A methionine on one of the target's helices, close to two glycines and a serine, lies at the middle of this binding site. The target is an Hpt domain-containing protein from Ferruginibacter sp., and its partner is an 85-residue minibinder. All structures and changes in binding described here come from a computational model of the interface, and none is measured.

Target sequence: MIIMEQRLFDLSLLEQIDDKGFIAEILVIYLQDTHRELEQMKRASDTGDTGTIYKTAHKLKGSTGMLQANKLCAILNQIEKIAKDGSETCQLHKLVLTALNEFAQLKTALELHLQKMLTAAPAI

Starting binder: SEEELEEAYRELLRILWDVFQDLAGAIYSELAAALYAEEDDDDDDEEEEEEFEEAYRKELKELIAIMKEALEEIKEVLKEEEEEQ

The predicted pose of the binder on its target:
């Protein structure tokens, strides 16, 4: 359990801010935005819209990096690089599906962590 | 009002996050270009990944320290607005 969560993400950089409310808000935003934008990227890969894929991958790479979710971050960098080249979409589509699978695992781990944060914080 | 100040805070938080995720993405790209100039991935991908990840972590630590300062300034401004009511 602990090993999987630390390999999937690391919040220690964001915890410099020392504001659990801020971190919880960021996690909610990240989970919603990333789900929506990965689905958009999947649809864009079906239509060959590499421009949308490139811009989306760049944005998600940054937010994912700040969570130190390095596995997903590396996949997003590969997607960004290939989308910038404008190559055939077959490889790109496969990478987007890989990112969705990795995000599903990350989402589960982050949601569990978020739940622990919200139930551990005293109501004051 | 308190509701207006909380809404302003959340809007500023989202803007701050959006700006900083763009910056974090750019840092990734710059570090990748600097550390993998040849892009010859012969063998020890694990060692190269750990070296990159440590460098990126160090850059992001500084970036997030700047975000912390910005957030503290936002909170101070909003606290002053609340007290003037």
């Amino acid at each position: 359990m602990i090993i999987m969560e630390q390999r999937l993400f690391d919040l220690s950089l964001l915890e410099q801010i020392d504001d659990k409310g801020f971190i919880a808000e960021i996690l909610v935003i990240y989970l919603q935005d990333t789900h929506r934008e990965l689905e958009q990227m999947k649809r864009a890969s079906d239509t060959g819209d590499t421009g949308t894929i490139y811009k989306t991958a760049h944005k998600l790479k940054g937010s994912t990096g700040m969570l130190q979710a390095n596995k997903l971050c590396a996949i997003l960098n590969q997607i960004e690089k290939i989308a910038k080249d404008g190559s055939e979409t077959c490889q790109l589509h496969k990478l987007v599906l890989t990112a969705l699978n990795e995000f599903a695992q990350l989402k589960t781990a982050l949601e569990l962590h978020l739940q622990k944060m919200l139930t551990a914080a005293p109501a004051i | 009002s308190e509701e207006e100040l909380e809404e302003a805070y959340r809007e500023l938080l989202r803007i701050l996050w959006d700006v900083f995720q763009d910056l974090a993405g750019a840092i990734y790209s710059e570090l990748a270009a600097a550390l993998y100039a040849e892009e010859d991935d012969d063998d020890d991908d694990e060692e190269e990944e750990e070296e990159f990840e440590e460098a990126y972590r160090k850059e992001l630590k500084e970036l997030i320290a700047i975000m912390k300062e910005a957030l503290e300034e936002i909170k101070e401004v909003l606290k002053e607005e609340e007290e003037e009511q």

The binder's first helix lays Trp17, Phe20, Gln21 and Ala24 against that methionine, target Met66. Its second helix adds Leu60 and Ile64, which also reach target Leu13. Each variant carries several swaps in the binder and is compared with the template, the best design so far, which is initially the starting binder.

In simulations of the complex, the A24G/Y28F/L60I variant is predicted to bind far less favorably than the template. Positions 24 and 60 both lose target Met66, and the ring at 28 moves from target Lys61, Cys73 and Asn77 to Gly62 and Gly65. Thinner cover over the methionine is a plausible cause, though the swaps cannot be separated.

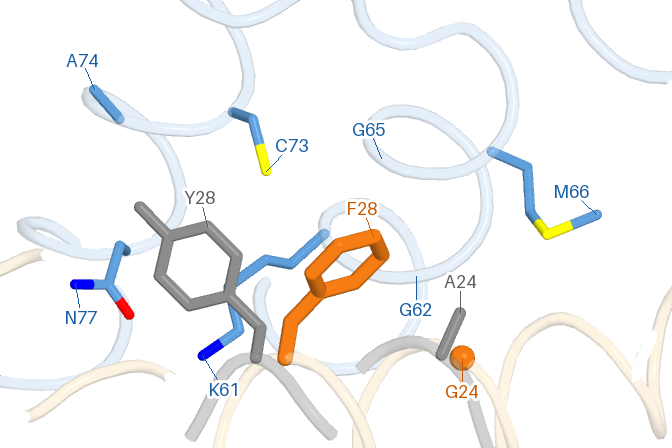
Y28F and A24G near target Lys61, Gly62 and Met66, with old side chains gray, new ones orange and target residues blue. These views use one predicted model apiece and draw its polar contacts as dashes; a bond that most other predictions lack is treated as absent in the text.

With W17Q, Q21Y and R57V, the binder likely ranks far below the template. The model cannot place it reliably, so its contacts are unknown. The swaps remove an indole that rests on target Ile26, Ser63 and Met66, along with an arginine paired with target Asp10.

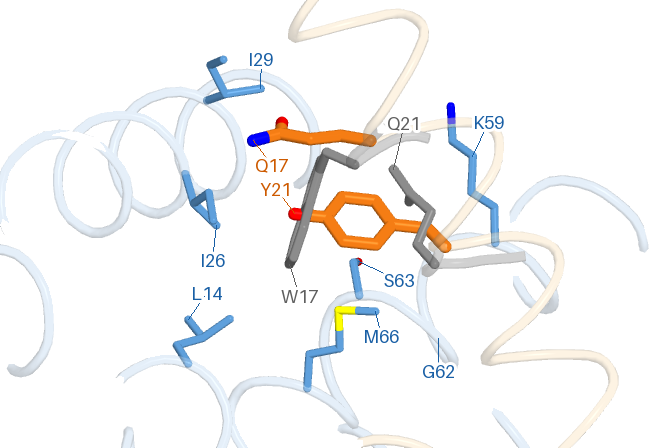
Q21Y and W17Q with target Ile26, Lys59, Ser63 and Met66.

The predicted outcome of W17L, E39A and Y56N is a large loss of binding. Leucine keeps target Ile26 and finds Ile29, but seems too short to reach Ser63 and Met66 as well. Asn56 gives up the tyrosine's contact with target Gly65, while loop position 39 makes no lasting contact in either form.

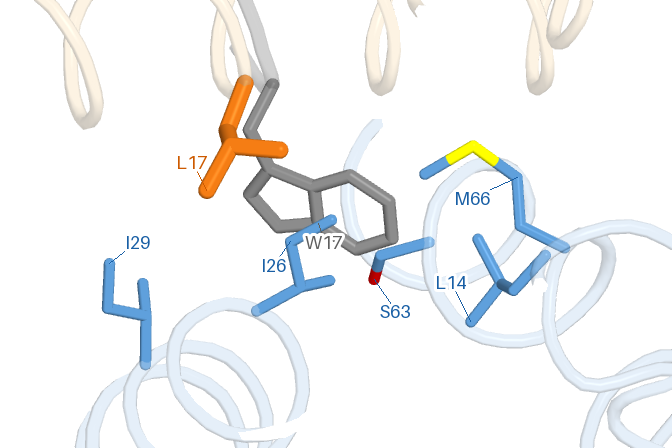
W17L with target Ile26, Ile29, Ser63 and Met66.

The binder bearing W17M and Q21E is expected to stick much worse than the template. Met17 retains only target Ile26, and Glu21 keeps target Lys59 and Ser63 but loses Met66. A flexible chain is probably a poor substitute for the broad, flat indole.

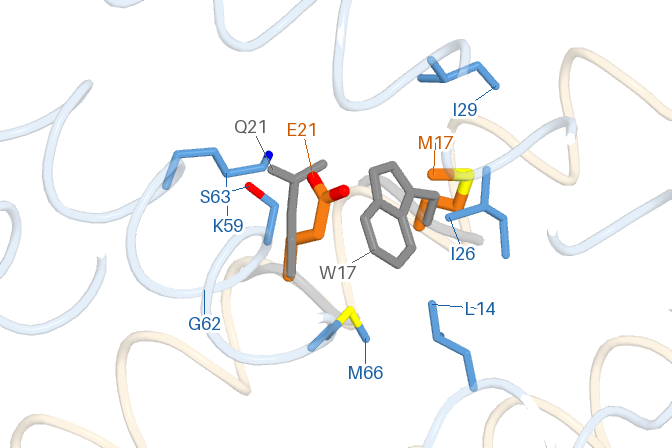
Q21E and W17M with target Ile26, Lys59, Ser63 and Met66.

Modelled with the target, the R14Y/E53H/R57L variant is expected to bind far less favorably. The salt bridges from the two arginines to target Asp33 and Asp10 disappear, and His53 leaves target Asn70. Leu57 keeps only target Gln68, having no polar group for Ser12. Losing these peripheral anchors may account for the drop.

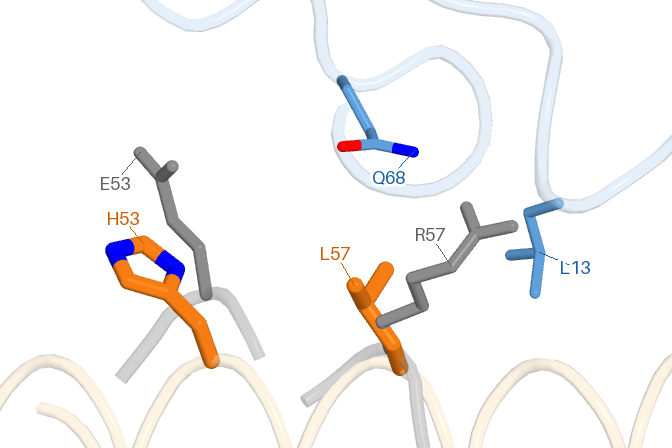
R57L and E53H near target Leu13 and Gln68, with the old binder laid onto the new pose.

With G25R and L60A, the binder likely falls well below the template, and no dependable complex emerges. Gly25 sits just off target His58, Lys61 and Gly62, where arginine could bring both crowding and charge repulsion. Alanine also shortens a side chain that covers target Leu13, Gly65 and Met66.

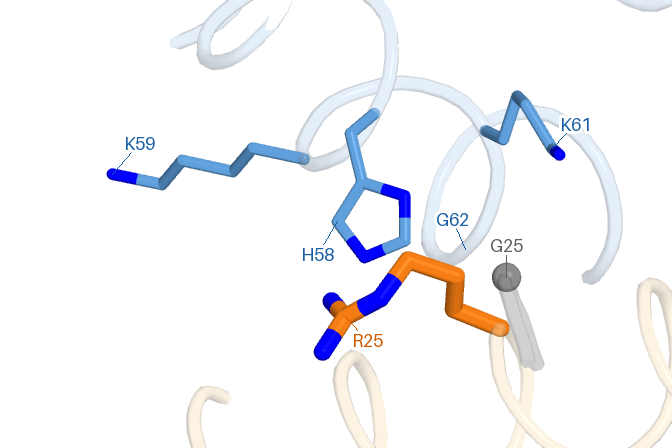
G25R with target His58, Lys59, Lys61 and Gly62.

The computed result of S29A and R57P is a steep loss of binding, again without a trustworthy pose. Alanine lacks the hydroxyl that bonds to target Lys61. Proline cannot make the arginine's bonds to target Asp10 and Ser12, and may also distort the second helix.

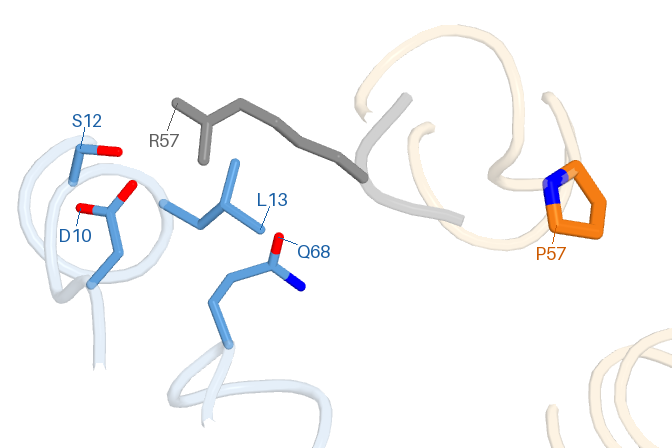
R57P with target Asp10, Ser12, Leu13 and Gln68, the variant laid onto the earlier design's pose.

The binder carrying A24L and A26G is predicted to hold the target far more weakly. Leu24 keeps target Gly62 and Met66 and adds Gly65, but the second helix loses contacts with target Gly65, Gln68 and Asn70. The extra bulk may push that helix aside. Gly26, which grazes target His58 as alanine does, could also loosen the first helix.

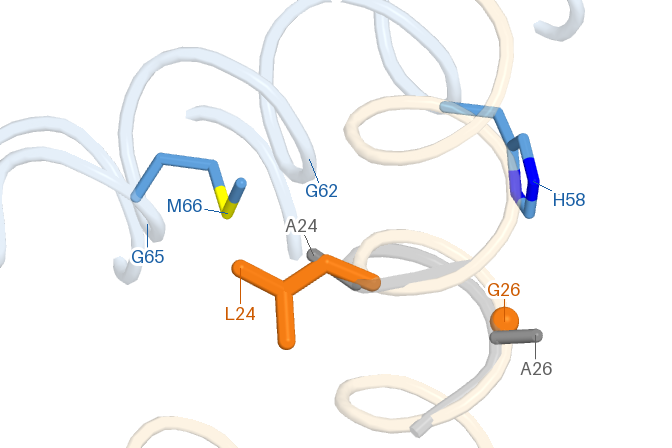
A24L and A26G with target His58, Gly62, Gly65 and Met66.

In simulation, the M67I/K68N variant is predicted to bind less favorably than the template. Ile67 settles against target Ile17, and Asn68 bonds to the backbone of target Asp18 as well as Gln16. Elsewhere, binder Phe20 leaves target Met66, and binder Arg14 trades target Asp33 for Glu25. The local gains apparently do not offset the wider rearrangement.

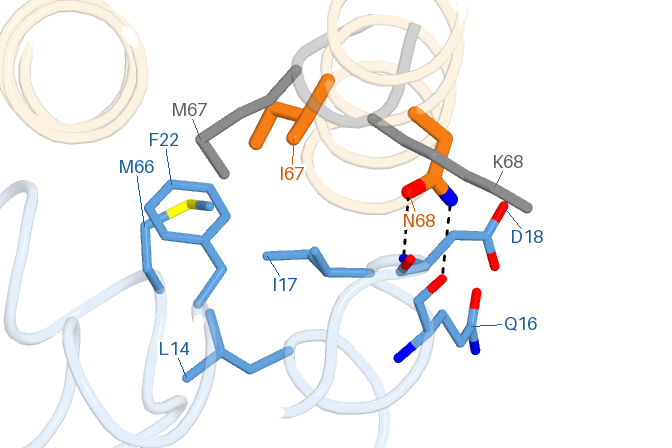
K68N and M67I with target Gln16, Ile17 and Asp18.

With Q21S, Y56N and I64M, the binder likely ranks below the template. Ser21 touches only target Ser63, and Asn56 leaves target Gly65. Met64 retains target Leu13, Leu14 and Ile17 but loses Met66, as does binder Phe20. No single swap can be blamed.

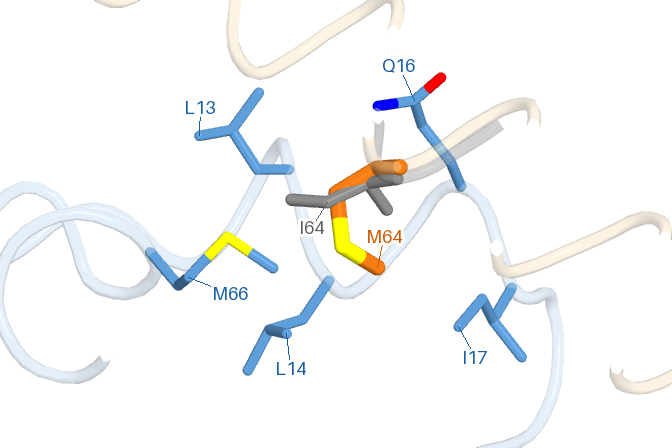
I64M with target Leu13, Leu14, Ile17 and Met66.

The predicted outcome of D22I, A26D and K61E is a gain in binding. Positions 22 and 26, previously only brushing target His58, now each form a backbone hydrogen bond with it, and Asp26 adds another hydrogen bond to the same histidine. Glu61 stays against target Leu13 but loses the backbone bond with Gln16. Engaging His58 is a plausible source of the gain, although no swap is tested alone. This variant becomes the template, with all three swaps carried forward.

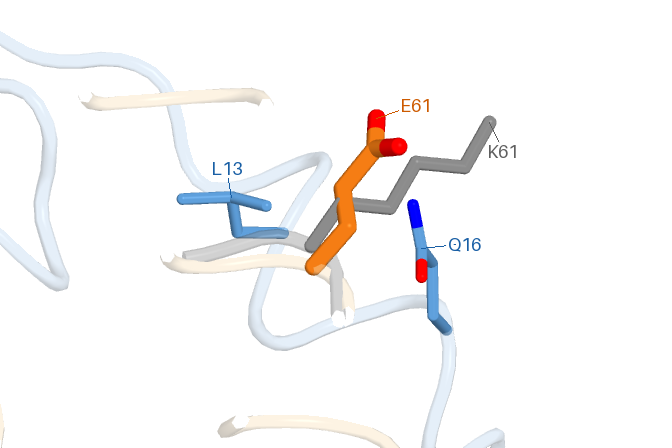
K61E with target Leu13 and Gln16.

The binder bearing W17M and L71I is expected to stick much worse than the new template. Ile71 keeps target Phe22 and adds Ile17, whereas Met17 again holds only target Ile26. Binder Asp26 also loses its backbone bond with target His58. The repeated pattern points toward the missing tryptophan.

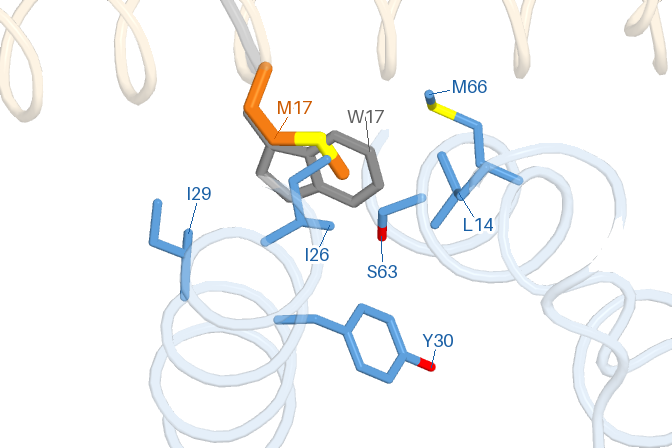
W17M with target Ile26, Ser63 and Met66.

In the modelled complex, the Y9M/R10K/M67L variant is predicted to bind about as favorably as the template. Met9 gains target Phe22, Lys10 stays beside target Glu25 without the salt bridge, and Leu67 withdraws from target Met66 and nearly from Ile17. These positions appear tolerant, or the effects cancel. The template is retained.

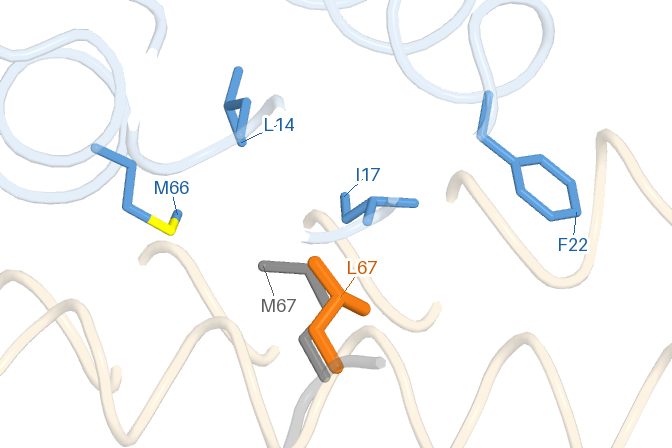
M67L with target Ile17, Phe22 and Met66.

With A24V and L60A, the binder likely ranks far below the template. Val24 still meets target Gly62 and Met66, and Ala60 still meets target Leu13, so the direct contacts explain little. As in the A24L variant, however, the second helix loses target Gln68 and Asn70, suggesting that the size of these side chains sets how the helices sit.

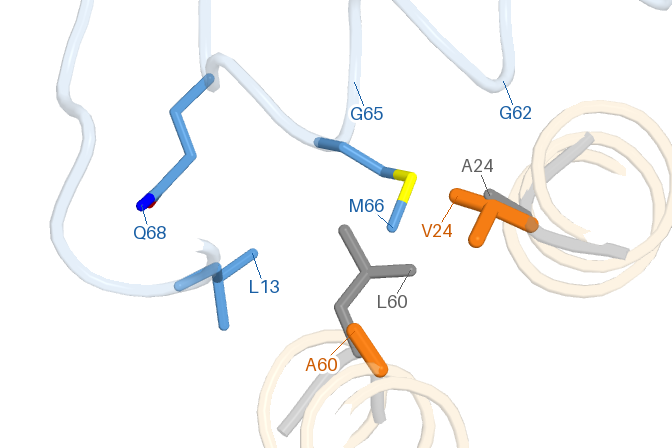
A24V and L60A with target Leu13, Gly62 and Met66.

The computed effect of Q21T, E61Y and I64F is a loss of binding. Thr21 touches target Ser63 and Met66 but gives up Lys59 and the hydrogen bond to Ser63. Tyr61 adds target Gln16, and Phe64 exchanges target Ile17 for Leu14 and Met66. The larger rings may shift the binder, since its Ile22 loses the bond with target His58 and its Arg14 the bridge to target Asp33.

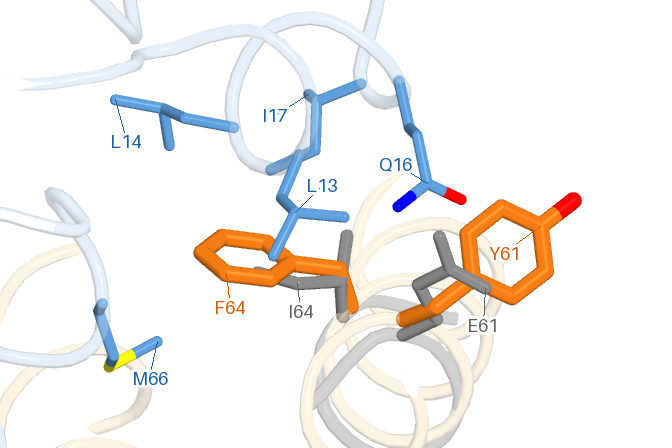
I64F and E61Y with target Leu13, Leu14, Gln16, Ile17 and Met66.

The binder carrying Q21S and A32E is predicted to stick better than the template. Where alanine makes no lasting contact, Glu32 forms a hydrogen bond to target Asn77 and a salt bridge with Lys81. Ser21 touches only target Ser63, while binder Trp17 gains target Leu14 and binder Ile64 regains target Met66. Because Q21S also appears in a variant predicted to be weaker, the glutamate is the more tempting explanation, but neither swap is isolated. Both pass into the new template.

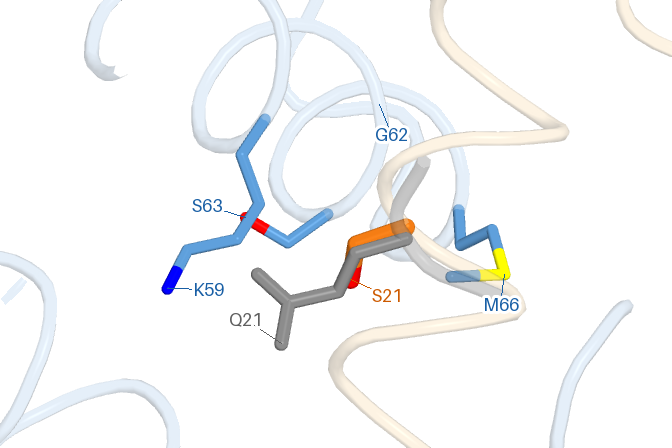
Q21S with target Lys59, Gly62, Ser63 and Met66.

In simulations, the F20K/D26N/I64M variant is predicted to bind less favorably than this template. Asn26 preserves the bonds with target His58, and Lys20 still touches target Met66, though it brings a charge to a nonpolar patch. Met64 once more loses target Met66, which may contribute.

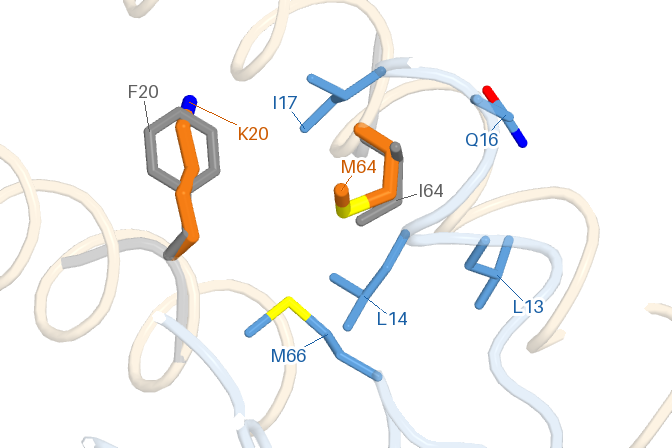
I64M and F20K with target Leu13, Leu14, Ile17 and Met66.

With S21E and I64H, the binder likely ranks below the template. Glu21 forms a salt bridge with target Lys59, but binder Asp18 loses its own, so the bridge merely changes hands. His64 trades target Ile17 for Leu14, and its polar ring may suit these greasy neighbors poorly. Binder Phe20 also leaves target Met66.

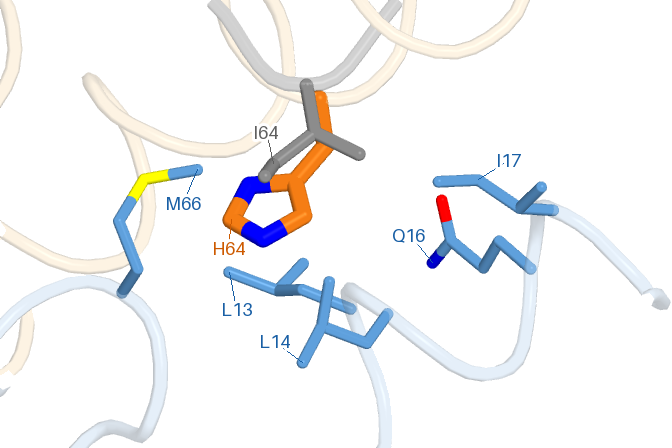
I64H with target Leu13, Leu14, Ile17 and Met66.

The predicted outcome of S21L, Y28W and E61D is a large loss of binding. Trp28 keeps the tyrosine's partners and adds target Ala74 and a hydrogen bond to Asn77. Leu21 still touches target Ser63, and Asp61 exchanges target Leu13 for a bond to Gln16. Binder Trp17 slips off target Ser63, but the contacts do not readily explain so large a drop.

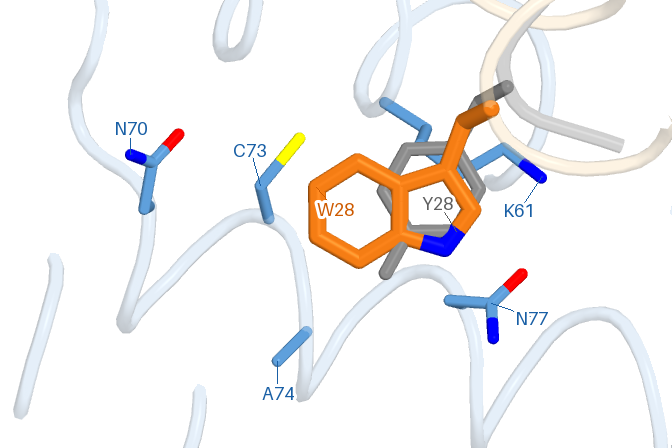
Y28W with target Lys61, Cys73, Ala74 and Asn77.

The best design overall is therefore the Q21S/A32E variant, which also carries D22I, A26D and K61E. It is predicted to bind better than the starting binder, and its interface is modelled with confidence.

Final binder: SEEELEEAYRELLRILWDVFSILAGDIYSELEAALYAEEDDDDDDEEEEEEFEEAYRKELEELIAIMKEALEEIKEVLKEEEEEQ

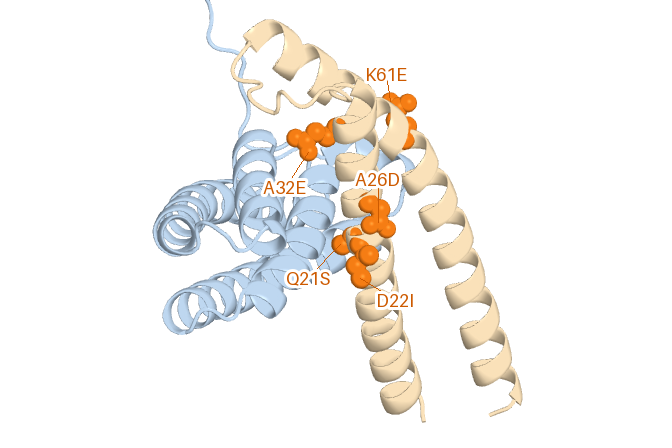
The whole final complex, with the target pale blue, the binder pale orange and side chains that differ from the start as orange spheres.

The predictions favor a binder that preserves the nonpolar core over target Met66 and extends polar contacts around it, with the caveat that every swap is judged in company. The core calls for tryptophan at 17, spanning target Leu14, Ile26, Ser63 and Met66, with phenylalanine at 20 beside it. Alanine at 24 fits against target Gly62, and leucine at 60 and isoleucine at 64 cover target Leu13 and Met66. At the rim, the favored design keeps Tyr28 along target Lys61, Cys73 and Asn77, and Arg57 at target Ser12 and Gln68. It adds Ile22 and Asp26 at target His58 and an acidic residue at 32 for target Asn77 and Lys81, with a small serine at 21 and glutamate at 61.

The modelled results argue against shrinking Trp17, resizing Ala24, replacing Leu60 or Ile64, and exchanging Arg57 for a nonpolar residue or proline. Bulk at Gly25 is also suspect. An added local contact is a poor guide when established contacts elsewhere are lost with it.